The starting design was a nanobody of 113 residues, set against an anti-sigma factor antagonist from Succinivibrionaceae.

Target sequence: MQVTTSKLENKTLFAIDGRIDATTAPQLENTMLGKTQEASEAVLVDFSNVEYISSAGLRTMLKLAKLCNSKKLALRLFGLKPNVLEVFKVSGFSGIIKINADLNEALSSL

Starting nanobody: QVQLQESGGGLVQPGGSLRLSCAASGTDSSFNSLGWYRQAPGKERELVASIYPPRVGAYAESVEGRFTISRDNVKNTLYLQMNSLKPEDTAMYYCRDRKDGSWGQGTQVTVSS

Predicted structure:
């Protein structure tokens, strides 16, 4: 699992590659929560190369959502593959975290 | 599977500029998931820039404001314009298709006086 951080104007973009499970979620959490402390306007998360997400990964996303809410930052996930999107839907997280099809839709929703 | 060929690297003085090119071809030659990465000696590969449709660029903090990613859909070519180059930009530069995990062979950029 790899996570990269980049800037899109005043927004922070995380791109995640691979599997988000109990062994990889701690690294992902440290990176995203740490960088989000310095973020402004919005945090965008590119899921297009995420193959799998576990309950540990869902908890990590919830922590990110809580941090963004406390800092009044918008949070948008995008590009979720069907199997990963289904996990969010079945778990009820799609009602808590805004998910868009692609970056353009995410940006338009801000 | 996409085939990737980088070019445009070389030796340049600090403050100089280079433009890298990545020609893409193959059965899956879509540019929807291309980006530039670099690997300096003794370091891991790192993202330099990504391009999202239609032409939205995102940049590593270390290069923001100095580098510009762009694409030419007619030529199926991805570009990285690198301005105000610094010695710490010295690295092997790669283009990558994130969708199928393909890497090019790389092009060396050396910034030295």
């Amino acid at each position: 699992m790899q996570v990269t951080t980049s800037k899109l104007e005043n927004k922070t973009l995380f791109a995640i590659d691979g599997r988000i499970d109990a062994t990889t979620a701690p690294q992902l959490e440290n990176t995203m929560l740490g960088k989000t402390q310095e973020a402004s306007e919005a945090v965008l998360v590119d899921f297009s190369n995420v193959e799998y997400i576990s309950s540990a990964g869902l908890r990590t996303m919830l922590k990110l959502a809580k941090l963004c809410n406390s800092k009044k930052l918008a949070l948008r996930l995008f590009g979720l593959k069907p199997n990963v999107l289904e996990v969010f839907k079945v778990s009820g997280f799609s009602g808590i975290i805004k998910i868009n099809a692609d970056l353009n839709e995410a940006l338009s929703s801000l | 599977q996409v085939q990737l060929q980088e070019s445009g690297g070389g030796l340049v003085q600090p403050g100089g500029s280079l433009r890298l090119s990545c020609a893409a071809s193959g059965t899956d030659s879509s540019f929807n998931s291309l980006g530039w990465y670099r690997q300096a000696p003794g370091k891991e590969r790192e993202l330099v820039a990504s391009i999202y449709p239609p032409r939205v660029g995102a940049y590593a903090e270390s290069v923001e404001g100095r580098f510009t990613i762009s694409r030419d859909n007619v030529k199926n070519t991805l570009y990285l314009q690198m301005n105000s180059l610094k010695p710490e930009d010295t690295a092997m530069y790669y283009c990558r298709d994130r969708k199928d995990g393909s890497w090019g062979q790389g092009t060396q950029v050396t910034v030295s006086s």

Residues are numbered sequentially along each chain, without an antibody numbering scheme. Every structure here, and every verdict on whether binding rose, fell or held, came from computation rather than measurement.

The nanobody sat against the target's strands and an adjoining helix. In CDR2, Y52 lay against target L13, D46, F78 and L103 and hydrogen-bonded to D46. Nearby, V56 rested on target L8 and L103, the backbone of P53 bonded to target N104, and Y59 paired backbone to backbone with target K7. CDR3 supplied charge: R96 formed a salt bridge with target D17, while R98 bridged to target D17 and D46 and also contacted N49. From the framework, L47 and E64 leaned on target T4 and K7, respectively.

## Mutant 1: positions 52 and 54

The first mutant combined Y52->K with P54->Y. The tyrosine had covered the patch around target L13 and F78, whereas the proline only grazed target N104.

Computed binding fell steeply, and the starting design stayed. No reliable pose emerged. Lysine could in principle pair with target D46, but it would probably replace a ring poorly among nonpolar neighbours. Losing the proline may also have loosened the loop.

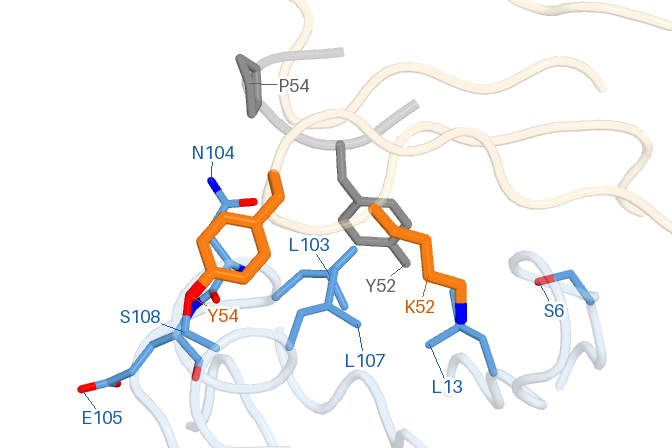
Y52->K and P54->Y near target L13, L103 and N104, with old side chains in gray, new ones in orange and target residues in blue. In every panel, a dashed line is a polar contact in that particular model; only those that persist from model to model count as bonds in the text.

## Mutant 2: positions 99 and 100

Next came K99->T and D100->L in CDR3. K99 had brushed target N49, and D100 had no lasting contact.

Computed binding went up, making this the best design so far. Neither new residue held on to the target, but contacts shifted elsewhere. Y37 gained a hydrogen bond to target D17, and E44 one to target Q2. The Y59 backbone switched from target K7 to S6, E64 left K7, and R98 lost its backbone bond to target N49. Any benefit was presumably indirect, perhaps through the loop's shape.

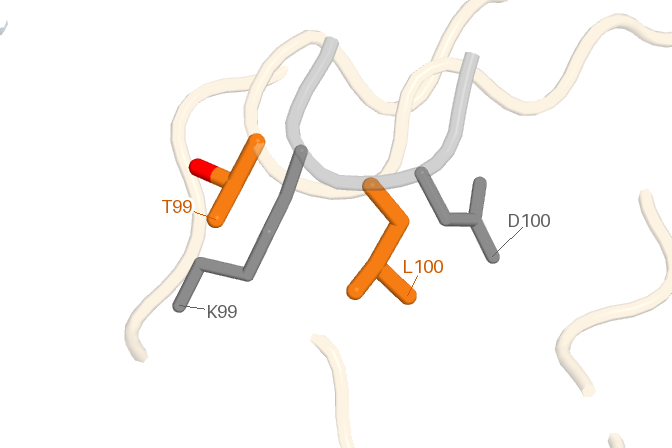
K99->T and D100->L, with no target residue near enough to be drawn.

## Mutant 3: positions 59 and 98

On that new background, Y59->R was paired with R98->V. Y59 had bonded through its backbone to target S6, and R98 had bridged target D17 and D46.

The result was a large drop in computed binding, with no dependable placement of the nanobody. Valine is short and uncharged, so it likely left the target's aspartates without an important partner, though the change at 59 may have contributed.

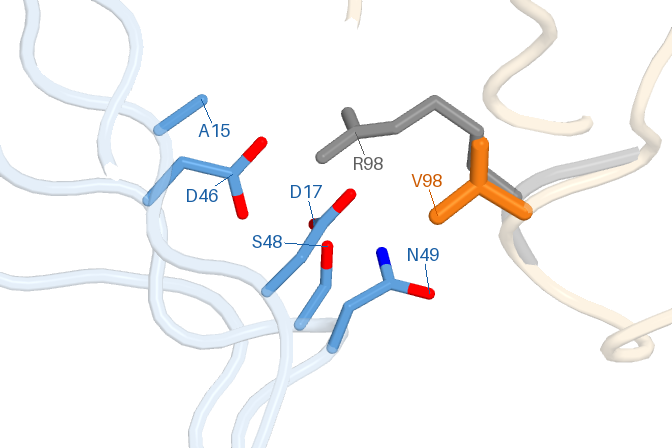
R98->V beside target D17, D46 and N49.

## Mutant 4: positions 59 and 98

Y59->F and R98->L altered the same backbone partner of target S6 and the same arginine between the target's aspartates.

Computed binding again went far down, and the pose was uncertain. Phenylalanine keeps the ring and can make the same backbone bond, so suspicion fell mainly on leucine, which offers nothing to an acidic site.

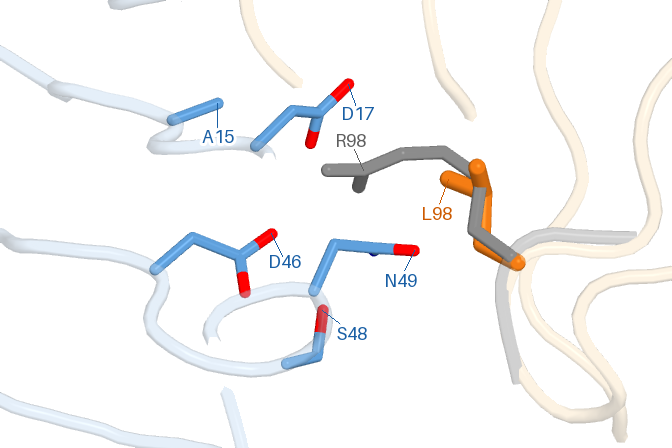
R98->L near target D17, D46 and S48.

## Mutant 5: positions 96 and 98

R96->I and R98->N replaced both CDR3 arginines. In the best design so far, R96 hydrogen-bonded to target N49, while R98 held the salt bridges.

This pair sent computed binding sharply down and gave no trustworthy complex. Asparagine can donate hydrogen bonds, but it lacks arginine's reach and charge. Removing both positive charges probably made this acidic surface a poor match.

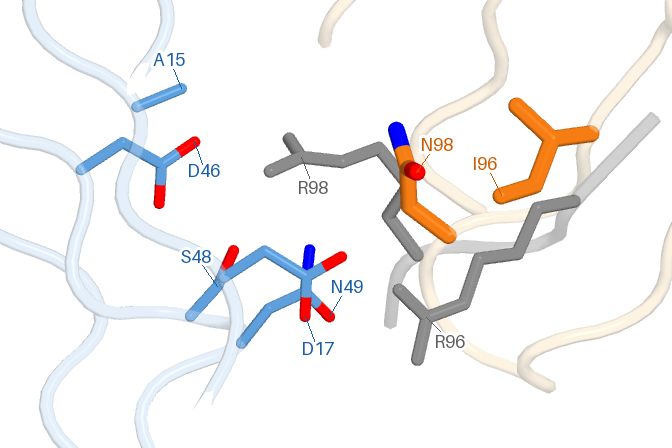
R96->I and R98->N with target D17, D46 and N49.

## Mutant 6: positions 56 and 59

Here V56->M accompanied Y59->D. The valine had nestled against target L8 and L103, and the tyrosine's backbone had bonded to target S6.

Computed binding declined heavily, without a settled pose to inspect. Flexible methionine may have suited the leucines less well than compact valine, or trading a ring for a negative charge may have disturbed CDR2. The two could not be separated.

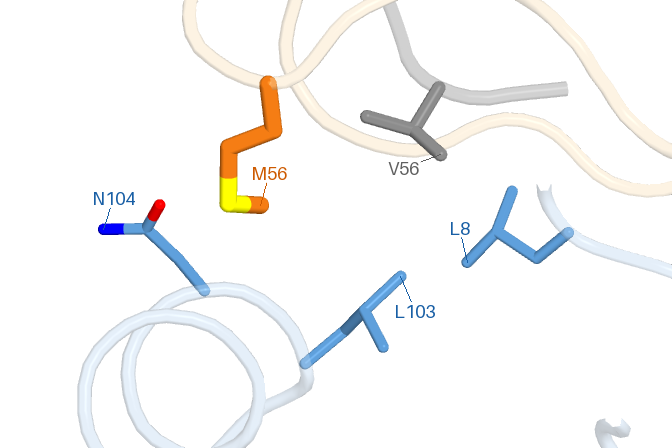
V56->M next to target L8, L103 and N104.

## Mutant 7: positions 29 and 58

S29->V changed a CDR1 residue with no persistent target contact, and A58->T changed one that just skimmed target S6 and L13.

Computed binding rose, and both changes were carried forward. V29 made no lasting contact either, but T58 now rested against target L13. R98 gave up its bridge to target D17 while keeping D46. Threonine's extra bulk plausibly filled a small gap, although a contribution from V29 could not be excluded.

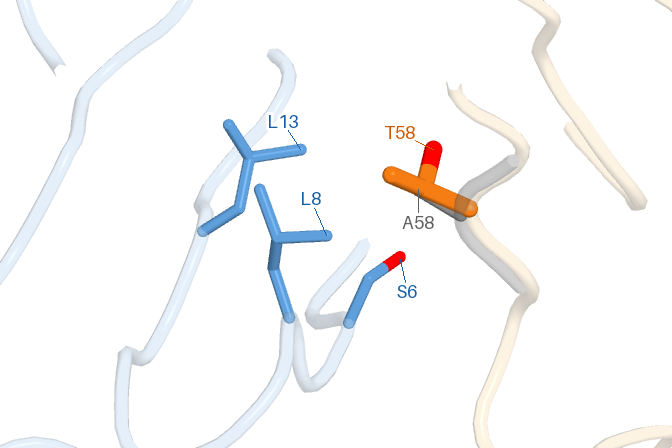
A58->T alongside target S6, L8 and L13.

## Mutant 8: positions 53 and 98

This mutant carried P53->Y and R98->K. The proline's backbone had bonded to target N104, and the arginine had paired with target D46.

Down went computed binding, by a wide margin, and no convincing pose remained. Lysine preserves the charge but lacks arginine's flat, multi-pronged hydrogen-bonding group. That might have mattered, but so might a bulky tyrosine in place of a loop-stiffening proline.

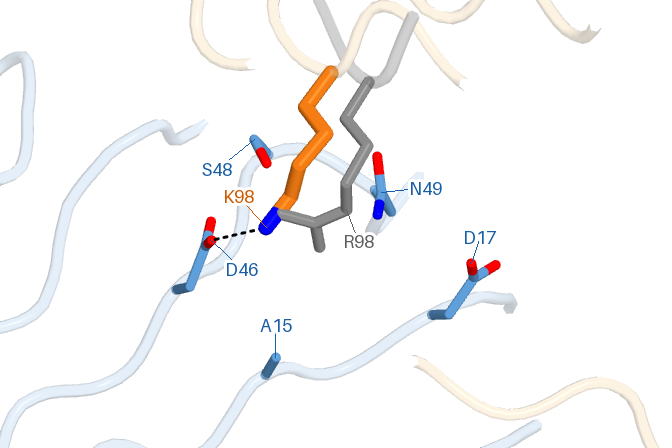
R98->K near target D17, D46 and N49.

## Mutant 9: positions 52 and 98

Y52->F and R98->L addressed two residues that shared target D46, one through a hydrogen bond and the other through a salt bridge.

Computed binding suffered a major loss, and the nanobody could not be placed with confidence. Together the changes removed both polar partners of that aspartate. Since R98->L had already appeared in a poorly performing mutant, this said little about the tyrosine's hydroxyl alone.

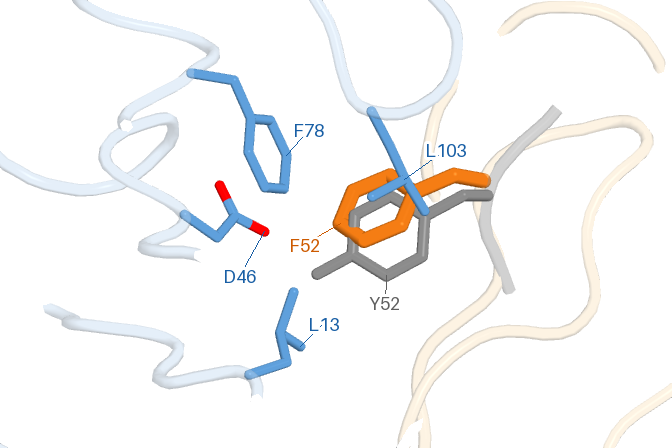
Y52->F among target L13, D46, F78 and L103.

## Mutant 10: positions 52 and 59

Y52->P and Y59->N exchanged two CDR2 tyrosines, the first lying on the patch around target F78 and the second bonded by its backbone to target S6.

The outcome was far lower computed binding and an unresolved pose. Proline could hardly cover the same patch or supply the bond to target D46, and it may have bent the loop. The asparagine's share was unclear.

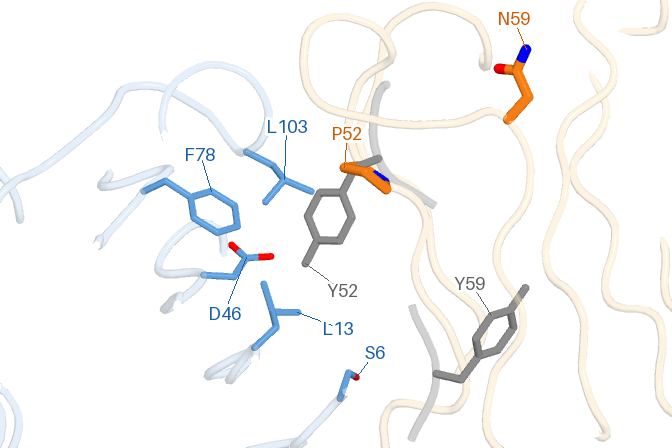
Y52->P and Y59->N with target S6, L13, D46, F78 and L103.

## Mutant 11: positions 33 and 56

S33->T and V56->I each added a single carbon. S33 had made no regular target contact, while V56 lay against target L8 and L103.

Computed binding went up, and this became the best design so far. T33 had no steady partner on the target, and I56 kept both leucines. Isoleucine retains valine's branching near the backbone while reaching further, so it may have fitted more snugly. T33 could also have helped indirectly.

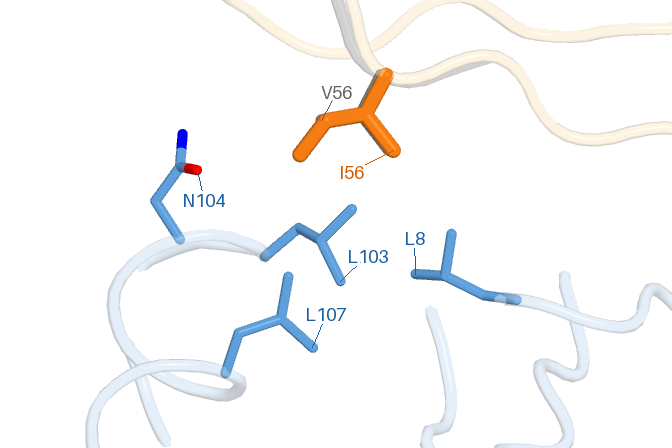
V56->I by target L8, L103 and L107.

## Mutant 12: positions 53 and 96

P53->F was tried with R96->H. At this stage, the P53 backbone bonded to target N104, and R96 formed a salt bridge with target D17.

Computed binding went down, so neither change was kept. F53 preserved the backbone bond, but H96 had no stable contact. R98 picked up target D17 while losing a hydrogen bond to N49; T58 slipped off target L13, and E61 off target T5. Shorter, mostly neutral histidine probably could not stand in for arginine, though F53 may also have shifted the fit.

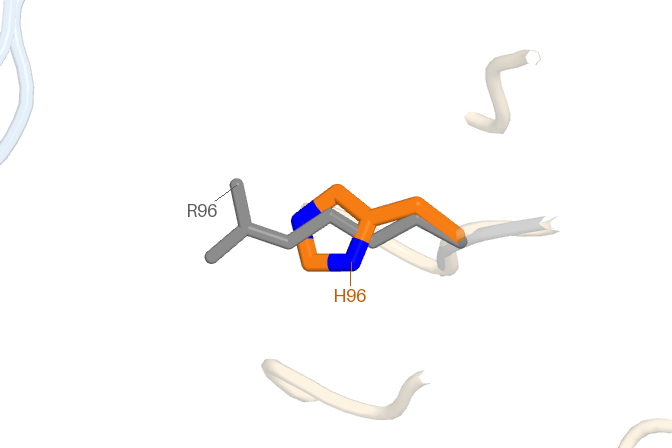
R96->H, with no target residue within drawing range.

## Mutant 13: positions 52 and 53

Y52->R and P53->H changed adjacent residues, the ring that bonded to target D46 and the proline that bonded to target N104.

A steep fall in computed binding followed, with no credible pose. As with lysine earlier, a positive charge near target D46 apparently did not make up for the missing ring, although the histidine was a second possible cause.

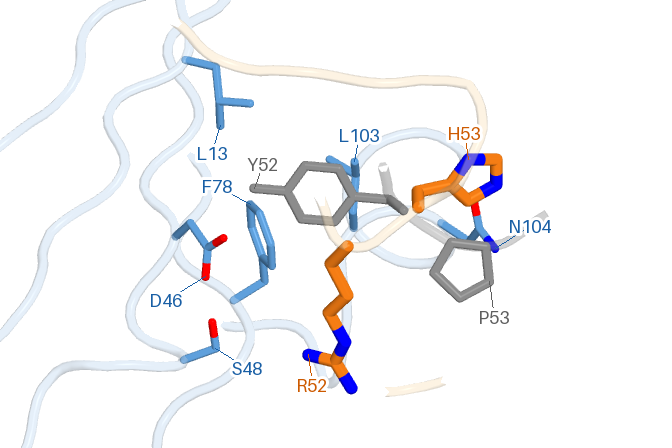
Y52->R and P53->H near target L13, D46, F78 and N104.

## Mutant 14: positions 53 and 56

P53->L and I56->L put leucines where proline had bonded to target N104 and isoleucine had touched target L8 and L103.

Computed binding dropped a long way. L53 only grazed target N104, L56 kept target L8 but lost L103, and R98 lost a backbone bond to target N49. Leucine and isoleucine are equal in size but branch differently, so side-chain shape, loop shape or both likely mattered more than greasiness.

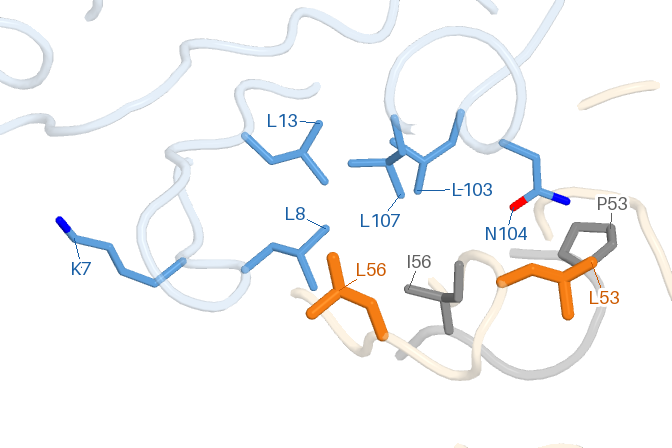
P53->L and I56->L near target L8, L103 and N104.

## Mutant 15: positions 52 and 54

Y52->E and P54->K introduced opposite charges. The tyrosine had spanned target L13, D46, F78 and L103, and the proline had lightly touched target N104.

Computed binding was much reduced, and no pose could be trusted. Glutamate would bring negative charge beside target D46 and into nonpolar surroundings, a likely penalty whatever the lysine did.

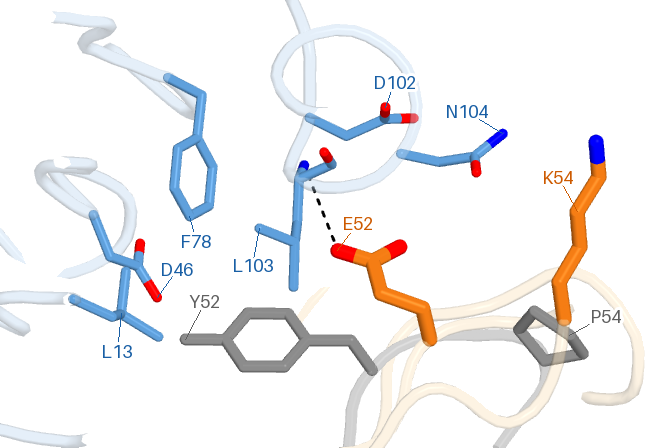
Y52->E and P54->K around target D46, F78, L103 and N104.

## Mutant 16: positions 54 and 58

P54->H came with T58->I. P54 had made only glancing contact with target N104, while T58 sat on target L13.

Computed binding decreased, and the best design so far stood. H54 now pressed on target N104, and I58 reached both target S6 and L13. However, Y52 lost target L13, and P53 lost its backbone bond to N104. The larger side chains seemingly made their contacts at their neighbours' expense.

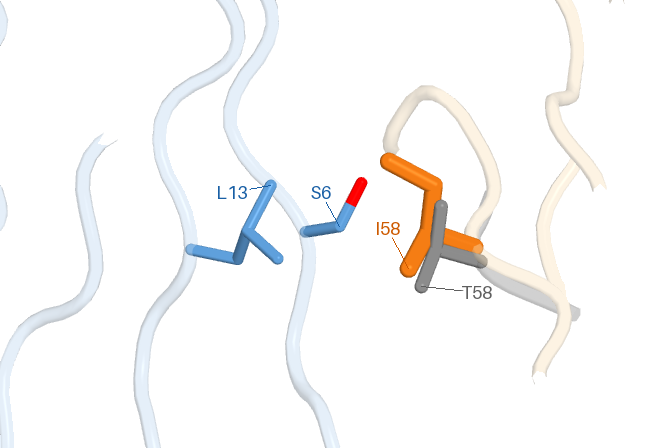
T58->I beside target S6 and L13.

## The overall best and what the target favors

The overall best was mutant 11, carrying S29->V, S33->T, V56->I, A58->T, K99->T and D100->L. Its computed binding was far above the start's, and its interface was predicted with confidence.

Final nanobody: QVQLQESGGGLVQPGGSLRLSCAASGTDVSFNTLGWYRQAPGKERELVASIYPPRIGTYAESVEGRFTISRDNVKNTLYLQMNSLKPEDTAMYYCRDRTLGSWGQGTQVTVSS

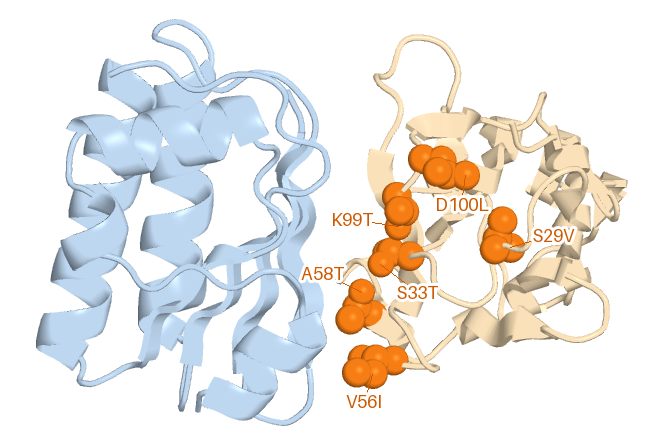
The whole final complex, with the target in pale blue, the nanobody in pale orange and side chains that differ from the start as orange spheres.

Changes always came in pairs, so the preferences at single positions are inferences. On the target's nonpolar patch, the predictions favored tyrosine at binder position 52, covering L13, F78 and L103 while bonding to D46. They favored branched isoleucine at 56 against target L8 and L103, and modestly sized threonine at 58 against target L13. Prolines at 53 and 54 probably helped shape the loop beside target N104.

On the acidic side, the predictions favored two arginines: R96 for target D17, and R98 for target D46, S48 and N49. Around these, Y37 bonded to target D17, E44 to Q2 and the Y59 backbone to S6. L47 rested on target T4, and E61 touched target T5 and formed a salt bridge with K35.

The predictions argued against charge or proline at 52, against replacing either arginine, even with lysine at 98, and against exchanging the CDR2 prolines for bulkier residues. Mutants that replaced Y59 also fared poorly. Computed binding improved when those residues stayed in place and the changes were either small hydrophobic additions at the interface or substitutions just outside it.